Engineer: The target is acyl carrier protein from Amycolatopsis: MSLTVEKIHADVAELLGCDVAELKPETDLTDLGLDSMRIMGLVEQWRADGADTLEFADLAEQPNLGHWTKILTGNAA

The starting design is a 70-residue minibinder: SAAERRKIRRVIIFAKDLIDSIALLIVALKNALESGEGDGEETKALIAYYRRQKPRQKRIYNKYKRLLAA

A model of the two together, with the target as the first chain:
């Protein structure tokens, strides 16, 4: 099973209560209400979806979709 | 490098906030359980889950603090 860029964007948009079209790769998600509890929730969710080596620090070090999609799918140049 | 240290500091900040948030959330969940608010079985499960997460997050916090101090 694999996560897609589309699913990752949809999961983040749903979590933050915003339109997926508003999410740019460089957007600092903390400006949209991302916090530590939400990051932990995404880690647990995405591990269950097949990213079983994902760690909290991987998401916390750079809280944006460009970084996240790159580490989860390899497709965020 | 400065960029790597910035990422390490960000992880430390998030881990500390997570630990503090978990502690507060457990208190709030216990209060909700005592008042009969919400689904009691779901609340008990959340308390148990977050009690398990706190020591895991402390290990991350300490690891990155050590990395920053090196």
């Amino acid at each position: 099973m694999s996560l897609t860029v589309e699913k990752i964007h949809a999961d983040v948009a749903e979590l933050l209560g915003c339109d997926v079209a508003e999410l740019k790769p460089e957007t600092d998600l903390t400006d949209l209400g991302l916090d530590s509890m939400r990051i932990m929730g995404l880690v647990e969710q995405w591990r269950a979806d097949g990213a079983d080596t994902l760690e909290f620090a991987d998401l916390a070090e750079q809280p944006n979709l460009g970084h996240w999609t790159k580490i989860l799918t390899g497709n965020a140049a | 490098s400065a960029a790597e240290r910035r990422k390490i500091r960000r992880v430390i900040i998030f881990a500390k906030d997570l630990i503090d948030s978990i502690a507060l959330l457990i208190v709030a969940l216990k209060n909700a359980l005592e008042s009969g608010e919400g689904d009691g079985e779901e609340t008990k499960a959340l308390i148990a889950y977050y009690r398990r997460q706190k020591p895991r997050q402390k290990r991350i916090y300490n690891k990155y603090k050590r990395l920053l101090a090196a």

Where does it sit?

Analyst: On a largely helical patch. From binder helix 1, F14 and L18 cover the target's S36 and nearby nonpolar residues, including M37, I39, M40 and F56, while K7, R10 and V11 meet the stretch from target A57 to P63. Binder helix 2 adds contacts with target M37, M40, E44 and A57. All structures and outcomes here are model predictions, untested by experiment.

Engineer: What does L18H+Y50I do?

Analyst: It is predicted to be severely damaging. Binder L18 and Y50 both lie against target M37 and M40, and the mutant cannot be placed reliably. Polar histidine may suit those greasy methionines poorly, but either mutation could be responsible.

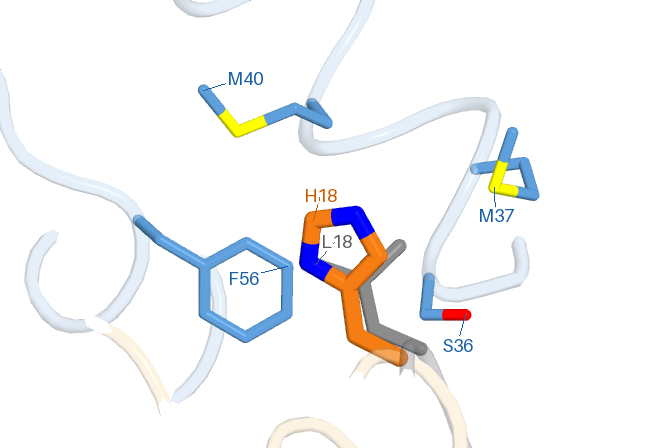
L18H beside target S36, M37, M40 and F56, with the old side chain gray, the new one orange and target residues blue. Dashes in these pictures mark polar contacts in a single prediction; the discussion ignores those that don't recur across predictions.

Engineer: And V11L?

Analyst: Predicted binding is far weaker. The valine nestles against target A57, A60 and E61, whereas leucine yields no dependable pose. Both are hydrophobic, so size or shape is the likely problem.

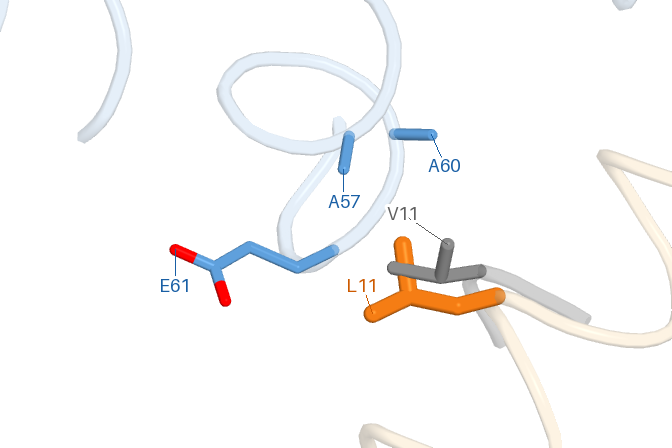
V11L with target A57, A60 and E61.

Engineer: What about D17H+Q57W?

Analyst: The modelled interface deteriorates sharply. Binder D17 rests on target S36, and binder Q57 grazes target F56. The bulky replacements may crowd these spots, but the mutant's placement is too uncertain to tell.

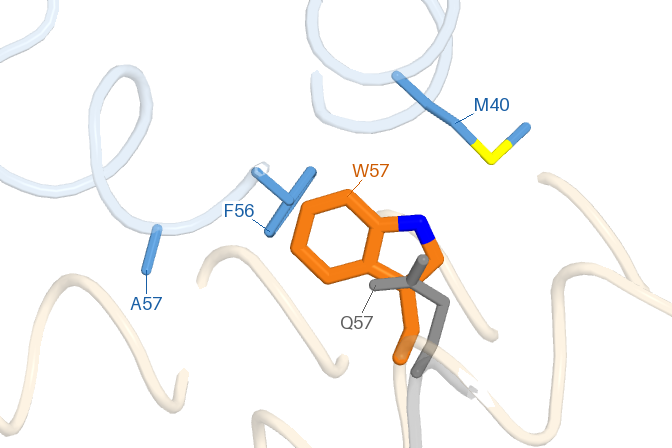
Q57W laid onto the earlier pose, with target M40, F56 and A57.

Engineer: How does R10M+L18F fare?

Analyst: It is predicted to be tolerated, without a gain, so the working design stays. M10 still touches target E61 and P63 but loses arginine's hydrogen bond to the E61 backbone. F18 keeps target S36, M37 and M40, gives up F56 and gains a backbone hydrogen bond to S36. A nonpolar ring seems acceptable here.

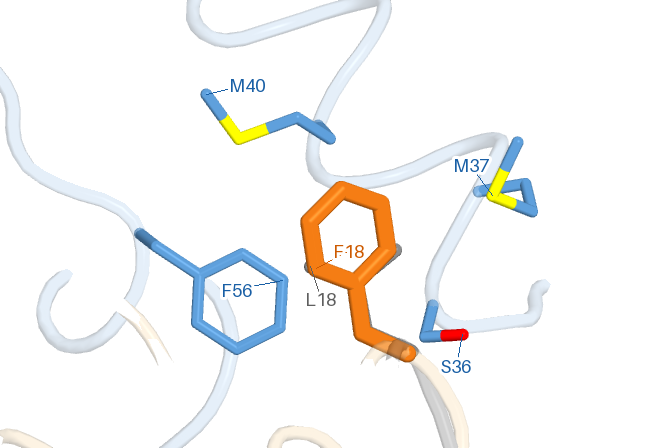
L18F with target S36, M37, M40 and F56.

Engineer: And R10E?

Analyst: Predicted binding is reduced. Arginine reaches target E61 and P63, while the glutamate mutant has no trustworthy pose. Since neutral methionine is tolerated, repulsion from E61 is a likelier cause than the missing arginine.

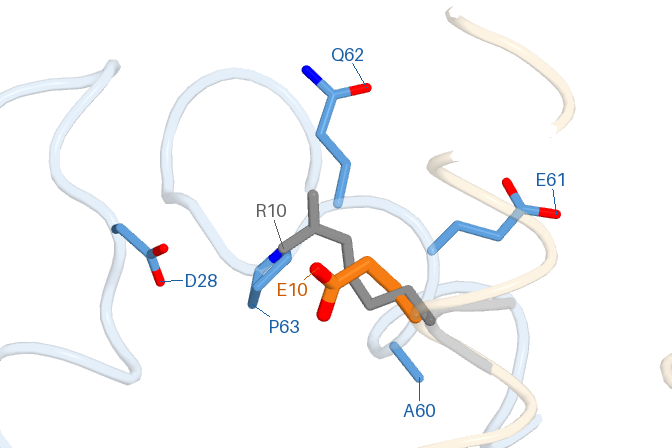
R10E near target E61, Q62 and P63.

Engineer: What happens with L18K?

Analyst: It is predicted to diminish binding greatly. Leucine's fit against target M37, M40 and F56 gives way to an uncertain placement, probably because burying a charge among nonpolar side chains is costly.

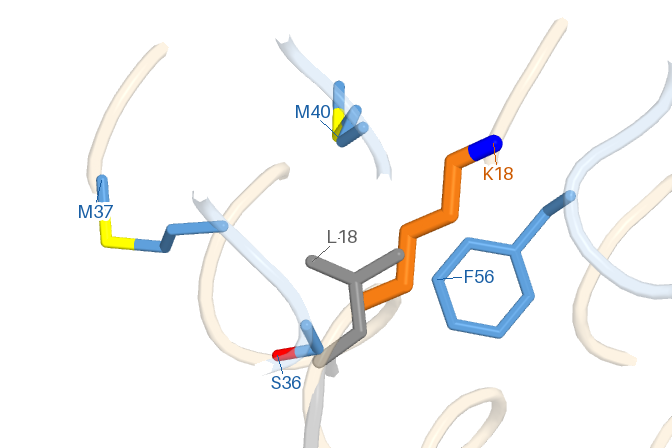
L18K with target S36, M37, M40 and F56.

Engineer: How about V11F+D17E?

Analyst: Predicted binding is weaker. E17 adds a hydrogen bond to target S36, but F11 trades target A60 and E61 for F56, keeping A57. The ring may not fit valine's niche, though the two effects are not separated.

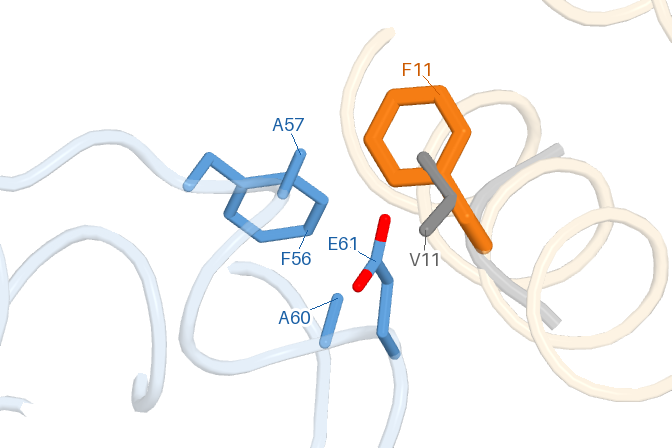
V11F with target F56, A57, A60 and E61.

Engineer: And Q57M?

Analyst: The modelled interface improves, and this becomes the working design. Where glutamine on helix 2 only brushes target F56, methionine settles against it. A flexible, nonpolar chain plausibly suits that aromatic ring better than an amide does.

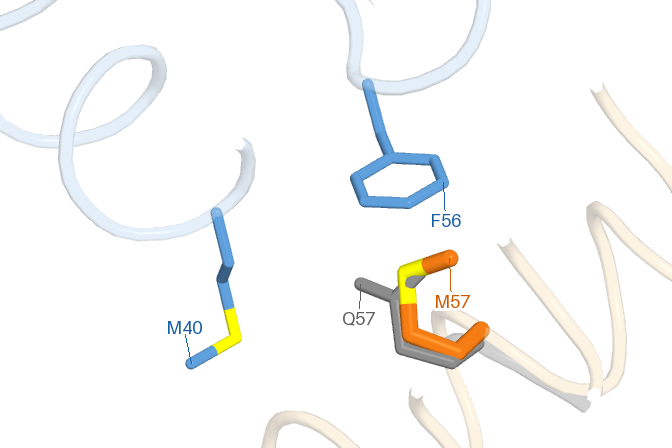
Q57M with target M40 and F56.

Engineer: What does V11M+Y50F do on that background?

Analyst: It is predicted to be highly damaging. The binder shifts: position 11 leaves target A57, A60 and E61 for P63, and position 50 leaves target M37 and M40 for F56. Binder R10 also loses its hold on E61. A larger residue at 11 is again suspect, although Y50F may contribute.

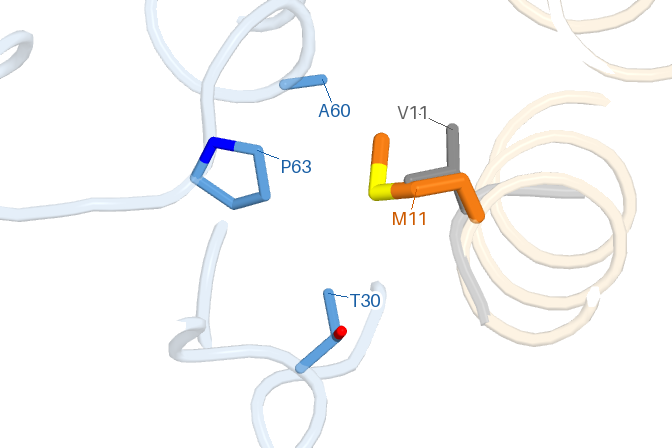
V11M with the old binder laid onto the new pose, beside target T30, A60 and P63.

Engineer: What about A3E+L18A?

Analyst: Predicted binding is stronger, and both mutations join the working design. Position 3, previously without a steady contact, just skims target Q62. A18 sheds leucine's packing and makes a backbone hydrogen bond to target S36. Meanwhile, binder I22 gains target M37 and M40, and binder I60 gains target F56. The smaller residue may let other side chains close in, though neither mutation is seen alone.

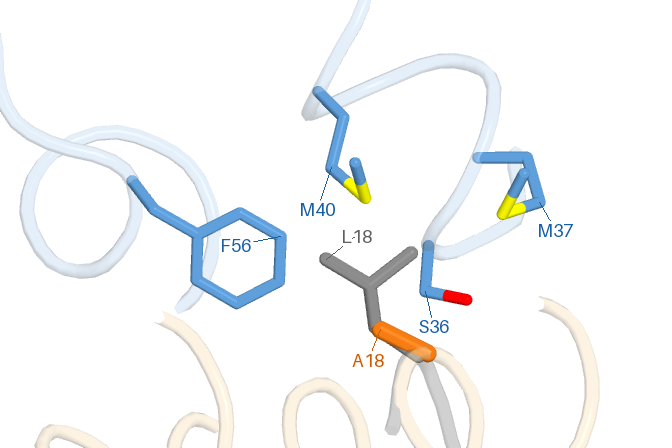
L18A with target S36, M37, M40 and F56.

Engineer: And S21W+Y49N?

Analyst: The modelled interface deteriorates. W21 touches target M37, as serine does. In the working design, Y49 both leans on target E44 and hydrogen-bonds to it; N49 keeps only the bond. Lost packing or tryptophan's bulk could explain the decline.

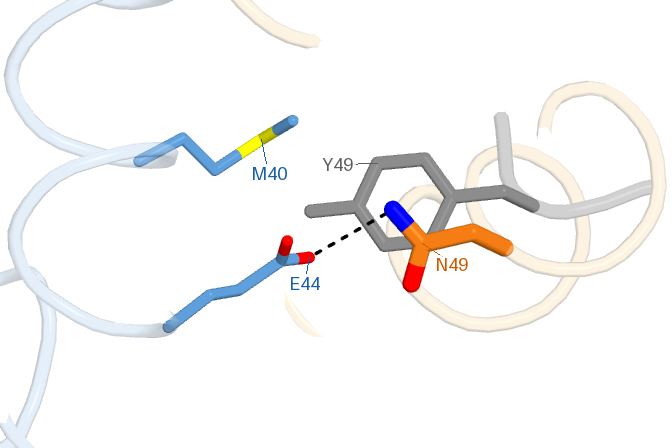
Y49N with target M40 and E44.

Engineer: How does F14M+Y49F compare?

Analyst: It is predicted to diminish binding. M14 retains target D35, S36, I39, F56 and A60 but loses T30. F49 lies against target M40 and E44, without a hydroxyl to bond to E44. Either loss might matter.

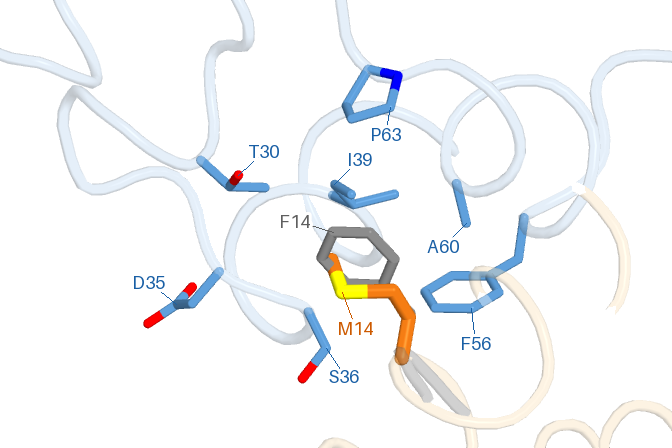
F14M among target T30, D35, S36, I39, F56 and A60.

Engineer: What happens with A18Q?

Analyst: Predicted binding is much weaker. Glutamine keeps alanine's backbone bond, adds hydrogen bonds to target S36 and the M37 backbone, and touches M40. However, binder I22 loses both target methionines. New polar contacts apparently cannot repay burying an amide and displacing that hydrophobic packing.

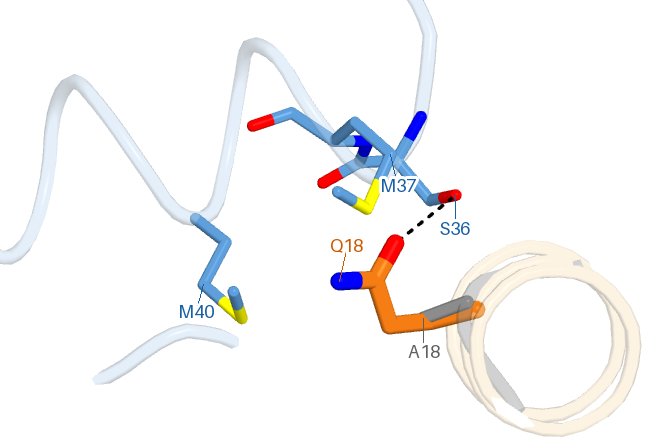
A18Q with target S36, M37 and M40.

Engineer: And R10N?

Analyst: Predicted binding is essentially unchanged, so the working design keeps arginine. Asparagine preserves both the packing against target E61 and the hydrogen bond to its backbone, suggesting that a positive charge is unnecessary here.

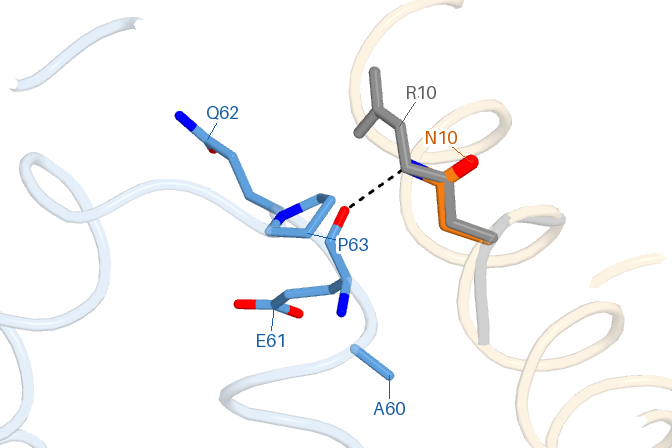
R10N with target A60, E61, Q62 and P63.

Engineer: What does E4R+Y49K do?

Analyst: It is predicted to be advantageous, and both mutations are carried forward. Binder position 4 has no stable target contact before or after. K49 replaces tyrosine's hydrogen bond and packing with a salt bridge to target E44, and binder K7 gains packing against target Q62. The charge pairing is a plausible cause, but E4R could help indirectly.

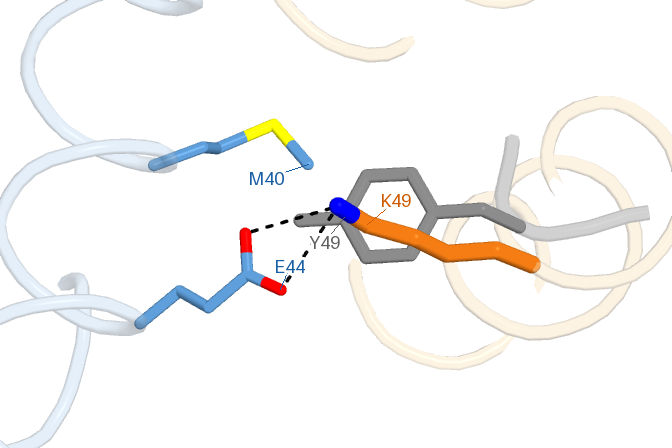
Y49K with target M40 and E44.

Engineer: How about Y64H?

Analyst: Predicted binding is greatly reduced. The tyrosine on helix 2 covers target A57, which histidine scarcely reaches, and binder K7 loses its packing against target Q62. The smaller, more polar ring probably supports this edge less well.

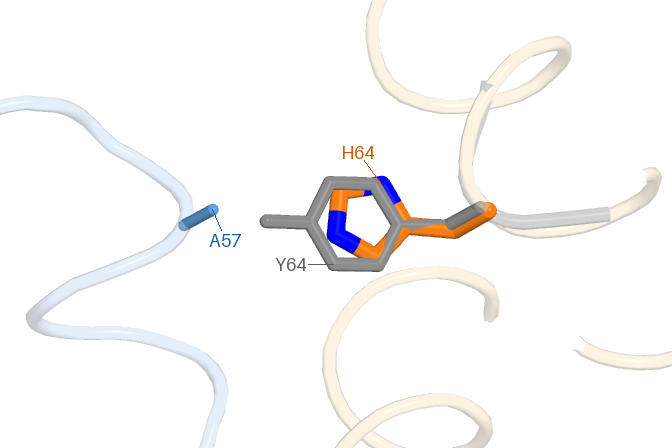
Y64H with target A57.

Engineer: Which design comes out best overall?

Analyst: The one carrying A3E+E4R+L18A+Y49K+Q57M, with a confidently modelled interface and far stronger predicted binding than the start: SAERRRKIRRVIIFAKDAIDSIALLIVALKNALESGEGDGEETKALIAKYRRQKPRMKRIYNKYKRLLAA

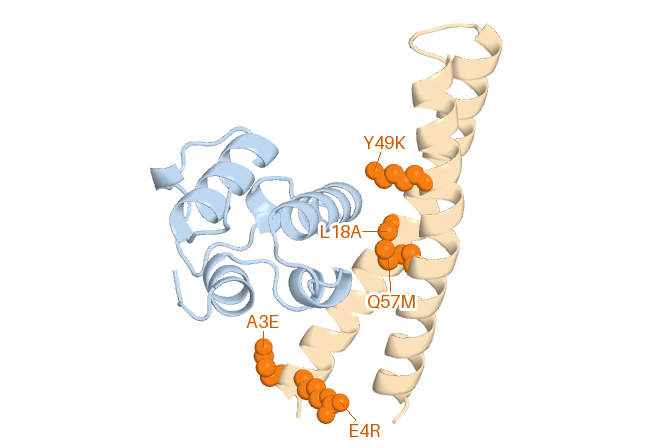
The final complex, with the target pale blue, the binder pale orange and side chains that differ from the start as orange spheres.

Engineer: So what does this target want from a binder?

Analyst: The predictions favor a closely fitted nonpolar core. On binder helix 1, that means compact V11 against target A57 and A60, and F14 spanning target T30, I39 and F56. They also favor a nonpolar residue at 18, where alanine seems to leave room for binder I22 to reach target M37 and M40. On helix 2, they favor M57 against target F56 and Y64 over target A57.

Around that core, the preferred model has polar links: binder K7 to target Q62, binder R10 to the target's E61 backbone, binder D17 to target S36, and binder K49 to target E44. Support for F14, A18 and K49 comes partly or wholly from paired mutations, so it is less direct.

The predictions disfavor larger side chains at binder position 11, polar or charged ones at 18, glutamate at 10 and histidine at 64. They also caution against adding hydrogen bonds at the expense of neighbouring hydrophobic packing.